Design review of a minibinder against a TerB family tellurite resistance protein

The starting design was an 86-residue minibinder that lay against its target, a TerB family tellurite resistance protein from Pseudomonadota, by way of helix 1, helix 4 and the loops leading into them. All the complexes described here were modeled, and every binding outcome was a prediction drawn from those models, not a measurement.

Target sequence, possibly one domain of the protein: MTTKPICSIKWNSLKKADHKFMISKHNFRKTDDFFKQILSALNYEKGIDQQRIALKMIRDEHFSDSELEILIPIIINIAVDGNIDNLPSAREVLFNNALNSNDIVRKKLTSMFDDFLSSEDDWIYMRLSELLIFLNYNDLRKRLIDKCKNSTDENILDVYTTFLQDYGWL

Starting design: MNKPLTTEQAIKLVRAILLRLERDGRYEGSPTAERLLKVASDAVDAGRYDDDAIAKVKAAYAAFRAEHGLGDSFPMQVLEVAVRRL

In silico complex, binder last:
């Protein structure tokens, strides 16, 4: 006698939706303009759901170094200045790609860093400080912390103070 | 090119995150959180970052993750990444 787990109607609906998503993802990967569509969805700032799906595809699928050179700057912008709903997914993609020896994440973040540090938005400084704890780019982290330390904006100074309290040993 | 986190840095980061979570009132009374903080702190206090310290931190993290699941908050993402680099 074989018994099977009892699963609710809602569970089976969830399982069926997951299966459809996996099939759709597999089929979409094979389209001729796959990269172009991913890039388009990633750049659509007001399309939070479209960005989310693109980030999942980038997390799960292989991309060439030349493709990553194009995608990573956009993902850095999402992680630093983008929609908060997609912040964790953007960070995950960056962390996974930073483990690779090709240093694309470091190169692109370095090239964008002056623009980020020109901001008056304290949330950009906070998000950068968090990102740089994961990425361990000591030179960029020092530049950020020095900028925050010397700021006249009390909210940006709070980024410095918070960093020292929790991560000053870095 | 900056190097990835060293074993010392990763364990110190585990400790820092658990102290932050404790300060924020998170996981109060959790034996897995207490154990993870203890093993990371013991390694830092002893200045010993050998294979035994790594194994203890990884085992304590596995128990913590089994009890509390994965989180997508910044502290939880840091914790996962730090342990992955051990």
């Amino acid at each position: 006698m074989t018994t099977k787990p009892i699963c609710s109607i809602k569970w089976n609906s969830l399982k069926k939706a997951d299966h459809k998503f996996m099939i759709s993802k597999h089929n979409f990967r094979k389209t001729d303009d796959f990269f172009k569509q991913i890039l388009s969805a990633l750049n659509y700032e007001k399309g939070i759901d479209q960005q989310r799906i693109a980030l999942k595809m980038i997390r799960d699928e292989h991309f060439s170094d030349s493709e990553l050179e194009i995608l990573i700057p956009i993902i850095i912008n999402i992680a630093v200045d983008g929609n908060i709903d997609n912040l964790p997914s953007a960070r995950e993609v960056l962390f996974n790609n930073a483990l690779n020896s090709n240093d694309i994440v470091r190169k692109k973040l370095t090239s964008m860093f002056d623009d980020f540090l020109s901001s008056e938005d304290d949330w950009i400084y906070m998000r950068l400080s968090e990102l740089l704890i994961f990425l361990n780019y000591n030179d960029l982290r020092k530049r950020l912390i020095d900028k925050c330390k010397n700021s006249t904006d009390e909210n940006i100074l709070d980024v410095y103070t918070t960093f020292l309290q929790d991560y000053g040993w870095l | 090119m900056n190097k990835p986190l060293t074993t010392e840095q990763a364990i110190k980061l585990v400790r820092a995150i658990l102290l932050r979570l404790e300060r924020d009132g998170r996981y109060e009374g959790s034996p897995t959180a207490e154990r993870l903080l203890k093993v990371a702190s013991d390694a830092v206090d002893a200045g010993r970052y050998d294979d035994d310290a790594i194994a203890k931190v990884k085992a304590a993290y596995a128990a913590f993750r089994a009890e509390h699941g994965l989180g997508d908050s910044f502290p939880m993402q840091v914790l996962e990444v730090a342990v992955r680099r051990l």

The binder's N-terminal loop ran past target N136, Y137 and D139. On helix 1, binder Q9 hydrogen bonded to target N136, while K12, L13, A16 and I17 gathered around the target's Y167 and W169, and R20 and R23 formed salt bridges with its D166. Binder D72, just ahead of helix 4, rested on target P88. Helix 4 itself presented F74, Q77, V78, V81, R84 and R85 to a helical target surface that included R91, F95, N96, L99, E130, I133 and F134. Each round altered the best design so far, called the template, and was judged against it.

1. With D72P, the design was expected to be about as strong a binder as the template. Proline touched target P88 from the loop before helix 4, just as aspartate had, although binder R85 lost its contact with target L99. The negative charge at position 72 therefore seemed to contribute little. D72 stayed in the template.

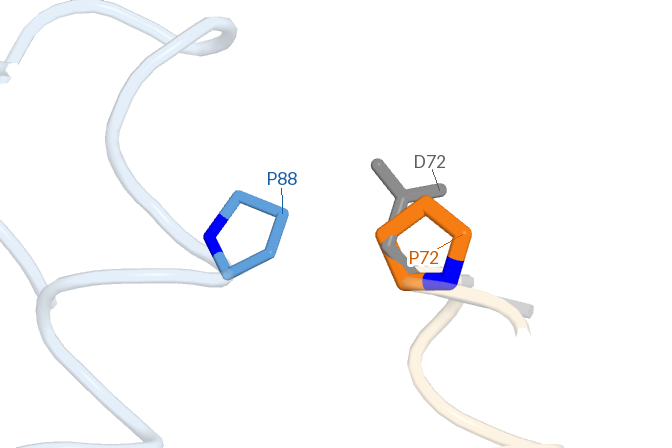
D72P beside target P88, with the old side chain in gray, the new one in orange and the target in blue. In every panel, a dashed line is a polar contact in that particular model; only those that persist from model to model count as bonds in the text.

2. I17V, in helix 1, left the expected binding essentially unchanged. Isoleucine had reached target Y167, whereas valine, one carbon smaller, made no lasting contact, and binder L13 also came away from target I133. Both contacts appeared dispensable in this setting. The substitution was not carried forward.

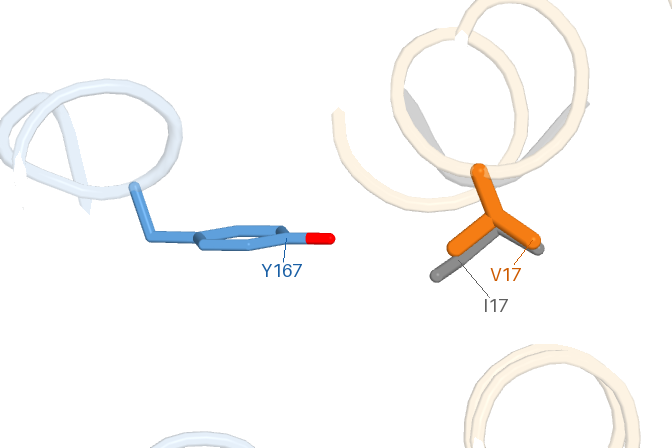
I17V and target Y167.

3. The F74Y variant was expected to be a much weaker binder. On helix 4, phenylalanine had nestled against target E130, I133 and F134, but with tyrosine the binder could not be placed reliably on the target. The only addition was a hydroxyl, which suggested that the site lacked either room for it or a suitable hydrogen-bonding partner. The template kept F74.

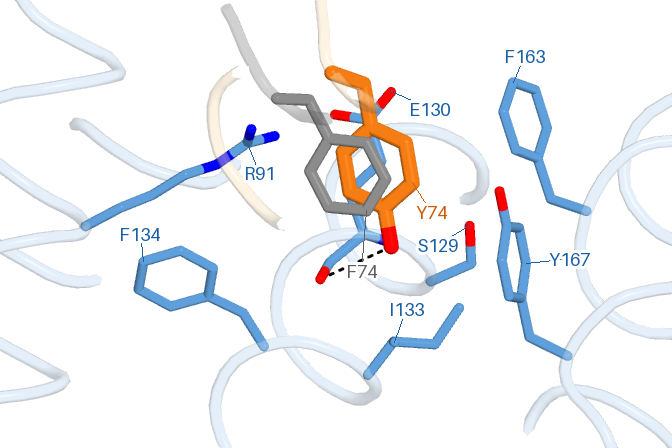
F74Y among target R91, E130, I133, F134 and Y167.

4. Q77L, also on helix 4, produced what was expected to be a far weaker binder. Glutamine had hydrogen bonded to target R91 and the backbone of P88 while leaning on P88 and F134. The leucine variant had no dependable binding position and was set aside. Leucine is similar in size but its side chain cannot form hydrogen bonds, so the missing amide was the likely cause.

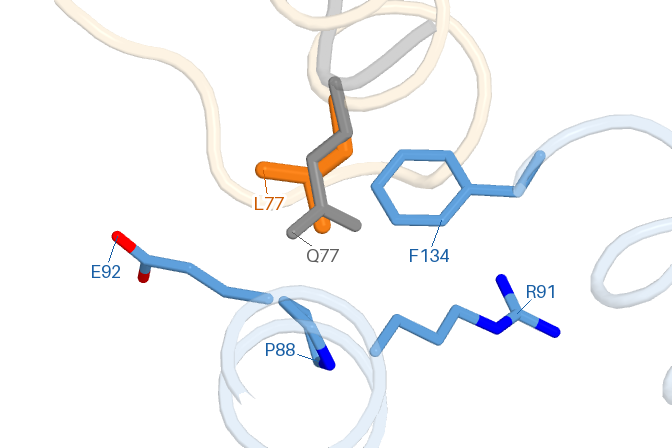
Q77L with target P88, R91, E92 and F134.

5. For F74D, the expectation was a much weaker binder. The ring that had met target E130, I133 and F134 was gone, and the modeled complex became uncertain. A short, charged aspartate probably covered the hydrophobic residues poorly, and it may also have been repelled by target E130. The template was unchanged.

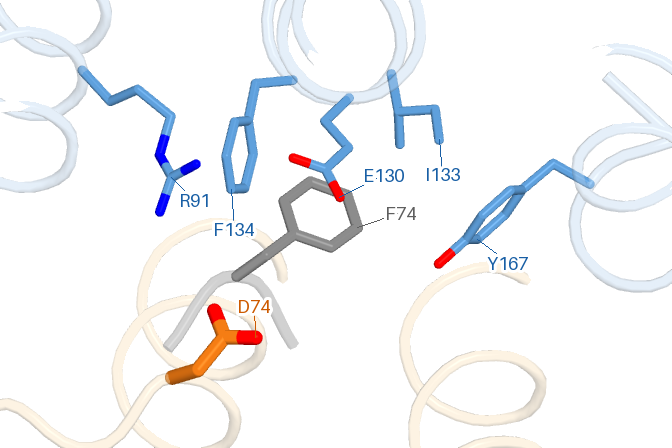
F74D, laid onto the template's pose, with target R91, E130, I133, F134 and Y167.

6. K12V was expected to make the design a weaker binder. The helix 1 lysine had lain against target W169, and the valine variant gave no trustworthy arrangement to compare with it. Lysine can stretch its hydrocarbon chain across an indole ring and bring a positive charge near the ring face. Valine can do neither and is less suited to a helix, so any of these differences might have mattered. K12 was retained.

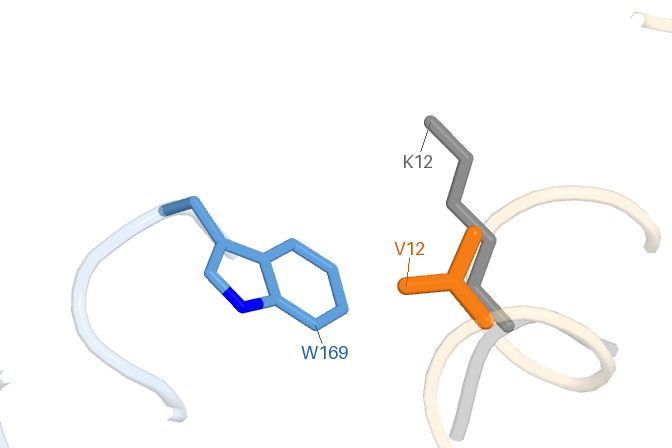
K12V next to target W169.

7. The design carrying F74A was expected to be a far weaker binder. Alanine left only a methyl group where the ring had engaged target E130, I133 and F134, and the binder's placement was again unresolved. Since this substitution added neither charge nor polarity, losing the ring's bulk appeared sufficient to undermine the interface. F74 remained.

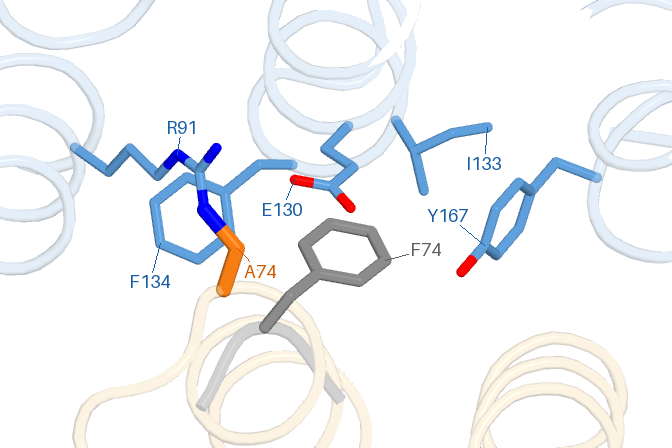
F74A facing target R91, E130, I133, F134 and Y167.

8. R85A, near the end of helix 4, was expected to yield a stronger binder. Arginine had touched target L99, while alanine had no consistent partner, and binder A16 lost its contact with target W169 as well. These contacts did not explain the gain, although a long, charged side chain may have been a poor neighbor for a leucine. The variant became the template.

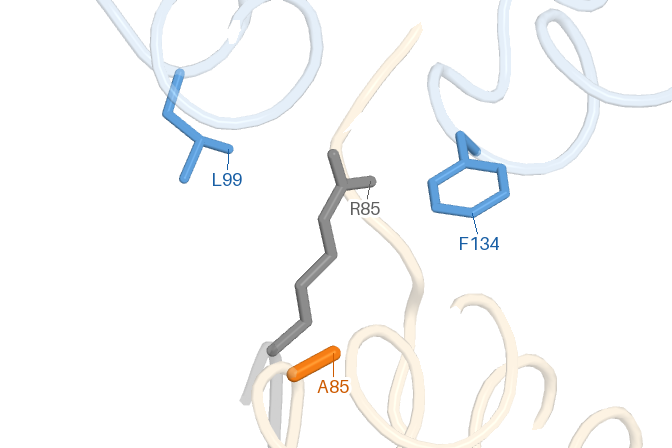
R85A with target L99 and F134.

9. With P4I in the N-terminal loop, a stronger binder was expected. In the template, proline had contacted only target L99. Isoleucine settled among target F95, A98, L99 and L135, its backbone hydrogen bonded to target N136, and binder M1 picked up a contact with target L99. The branched side chain probably fitted this hydrophobic patch better, and removing proline also freed a backbone NH and relaxed a constraint on the loop. I4 was carried forward with A85.

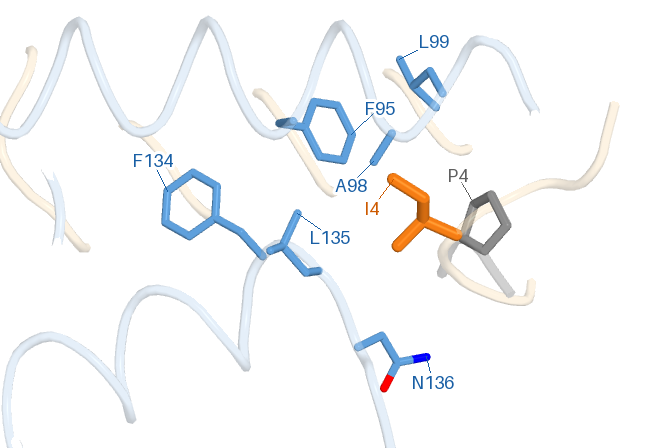
P4I among target F95, A98, L99, L135 and N136.

10. F74N was expected to leave the design a much weaker binder. Phenylalanine in this template touched target Y167 as well as E130, I133 and F134, whereas the asparagine variant found no convincing position. A neutral amide did not preserve what aspartate and alanine had lost, which pointed again to a need for a large nonpolar surface. The substitution was dropped.

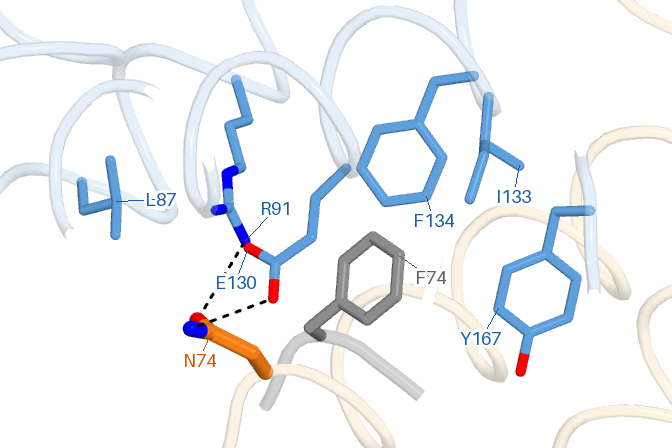
F74N with target R91, E130, I133, F134 and Y167.

11. The I4E variant was expected to be a far weaker binder than the template. Glutamate gave up isoleucine's contacts with target F95, A98, L99 and L135 and its backbone hydrogen bond to N136, which it now merely grazed. Binder Q9 also lost its hydrogen bond to target N136, and binder M1 and V78 parted from target L99 and F134, respectively. The hydrophobic patch apparently would not accept a carboxylate, and the disturbance spread beyond the loop. I4 stayed.

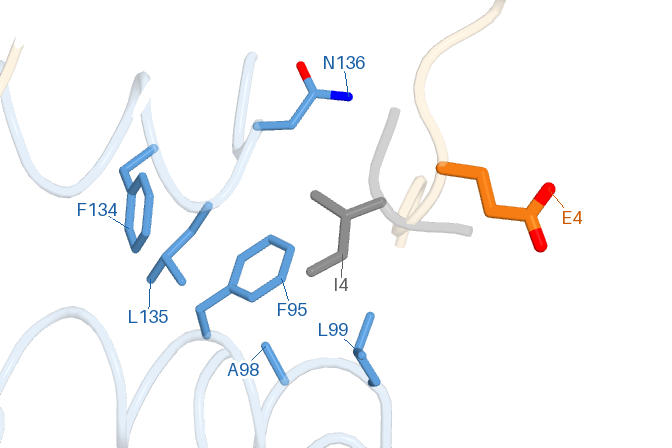
I4E alongside target F95, A98, L99, L135 and N136.

12. L5F gave a design expected to be a stronger binder. Both leucine and phenylalanine rested against target N136 from the N-terminal loop, so no new partner accounted for the difference. The broad, flat ring may simply have covered that part of the target more fully. F5 joined I4 and A85 in the template.

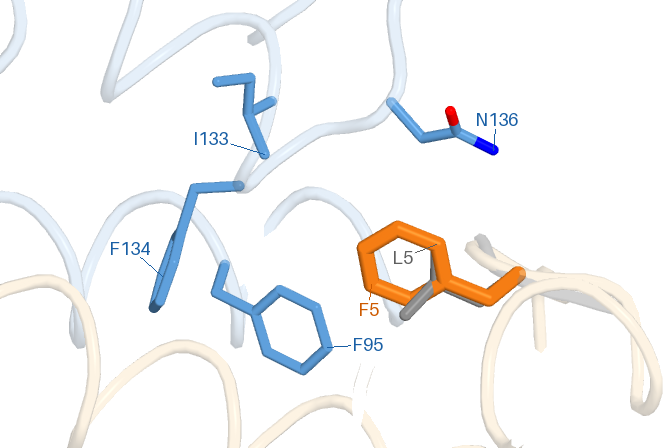
L5F near target F95, I133, F134 and N136.

13. For L13V, on helix 1, a weaker binder was expected. Leucine had spanned target Y167 and W169, and valine exchanged those contacts for one with target L170. Both side chains are hydrophobic, so reach and shape probably made the difference, perhaps along with valine's lower preference for helices. The template kept L13.

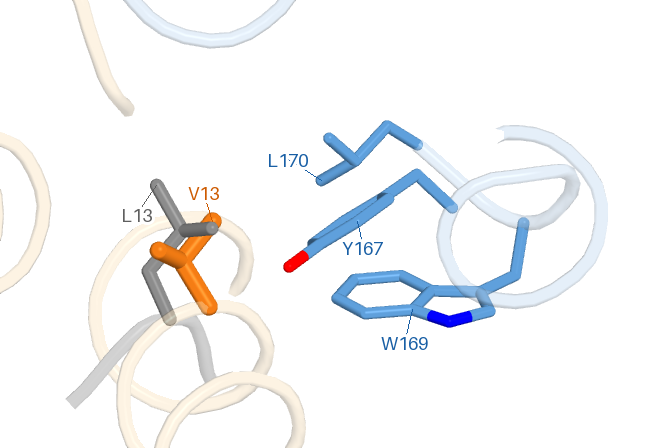
L13V with target Y167, W169 and L170.

14. The pair F5Y/F74A was expected to make a much weaker binder. Binder Y5 stayed against target N136 and added hydrogen bonds to the backbone of I133 and F134. Binder A74, however, kept only target E130 from a site that had also included R91, I133, F134 and Y167. Elsewhere, the backbone of binder D72 gained a hydrogen bond to target R91 and binder V78 reached target I133, while binder N2 lost its bond to the backbone of target A98. F74A was the likelier culprit, given its effect alone in round 7, but the value of F5Y by itself remained unknown. Neither was kept.

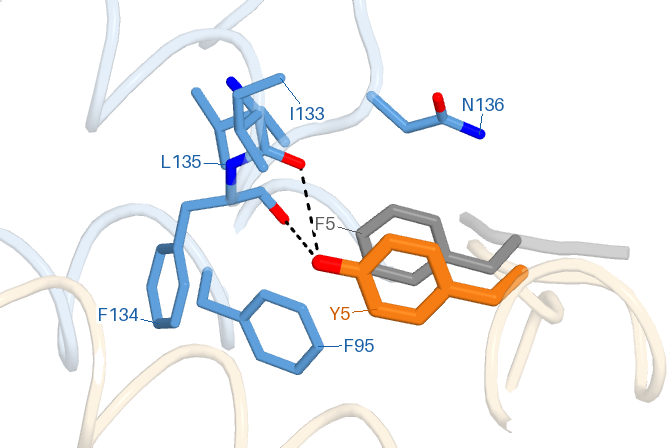
The F5Y substitution with target F95, I133, F134, L135 and N136.

15. V78L/A85Q, both on helix 4, were together expected to give a stronger binder. Valine had only brushed target F134, whereas the longer leucine fitted against I133, F134 and Y167. Glutamine reached target F95 from a position where alanine had made no regular contact. Binder F5 and Q9 gained contacts with target F134 and L170, respectively, and binder I17 drew away from target Y167. Fuller coverage of the hydrophobic surface was a plausible reason for the gain, though neither substitution could be credited alone. Both entered the template.

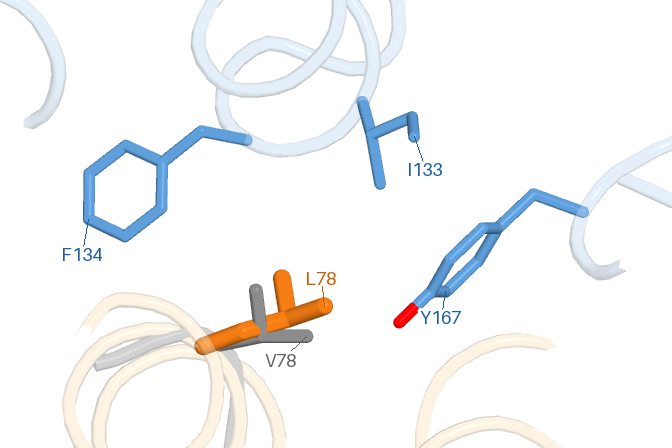
The V78L substitution with target I133, F134 and Y167.

16. With N2D, the design was expected to be neither a stronger nor a weaker binder to any clear degree. Asparagine had hydrogen bonded to the backbone of target A98 and N100 and lain against L99, while aspartate just skimmed L99. The lost bonds made little apparent difference, perhaps because water could readily replace them so near the end of the binder chain. N2 was left in place.

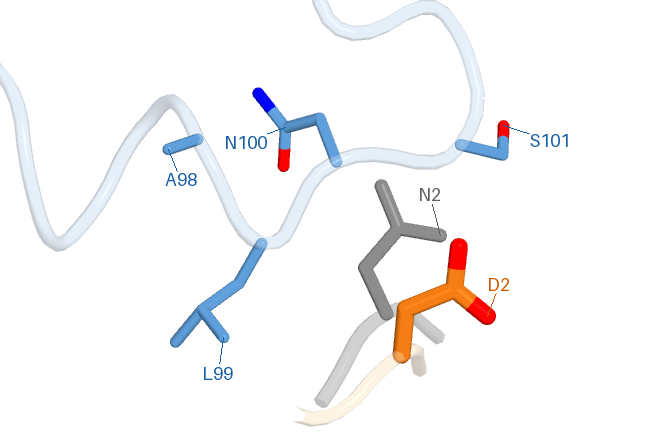
N2D beside target A98, L99, N100 and S101.

17. The D72V/Q77Y variant was expected to be a weaker binder. Valine did not maintain aspartate's contact with target P88. Tyrosine stayed against target F134 and hydrogen bonded to E92, but it gave up glutamine's bonds to R91 and the P88 backbone. Binder N2 also lost its bond to the backbone of target N100, and binder Q9 and F74 separated from target L170 and R91, respectively. Rounds 1 and 4 made the loss of Q77 the more plausible cause, although this round did not separate the substitutions. The template stood.

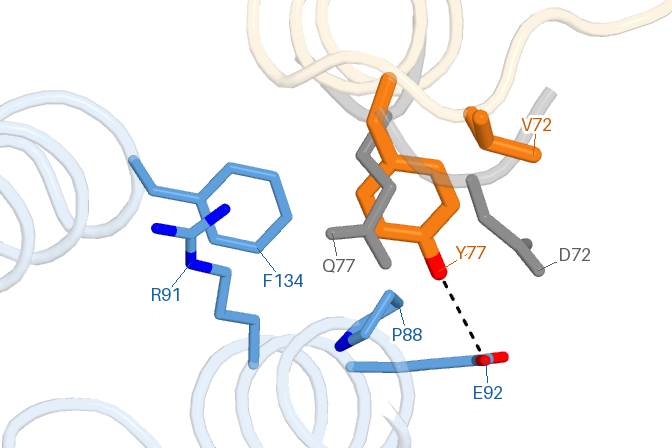
D72V/Q77Y with target P88, R91, E92 and F134.

The best design overall was the template from round 15, which differed from the start by P4I/L5F/V78L/R85Q. It was expected to be a much stronger binder than the starting design, and its interface was modeled with confidence.

Final design: MNKIFTTEQAIKLVRAILLRLERDGRYEGSPTAERLLKVASDAVDAGRYDDDAIAKVKAAYAAFRAEHGLGDSFPMQLLEVAVRQL

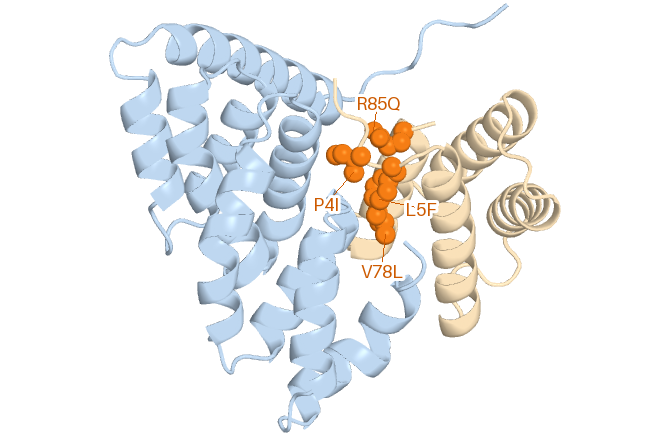
The whole final complex, with the target in pale blue, the binder in pale orange and the side chains changed by P4I/L5F/V78L/R85Q as orange spheres.

On this target, the predictions favored close hydrophobic coverage of the surface around I133 and F134, supported by well-placed hydrogen bonds. Binder position 74 called for phenylalanine, with tyrosine, aspartate, asparagine and alanine all predicted to bind far more weakly. Position 77 favored glutamine, whose amide could link target R91 and the P88 backbone. In the N-terminal loop, the models preferred isoleucine at position 4, for the patch formed by target F95, A98, L99 and L135, and phenylalanine at position 5. Helix 1 did better with the reach of K12 and L13 toward the target's aromatic side chains, and on helix 4, L78 and Q85 were favored as a pair.

The predictions argued against glutamate or proline at binder position 4, valine at 12 or 13, arginine at 85, and giving up either the plain ring at 74 or the amide at 77. Positions 2, 17 and 72 tolerated the single substitutions tried there. Binder Q9, A16, R20, R23, V81 and R84 also met the target in the final model, but they were never varied, so their preferences remained open.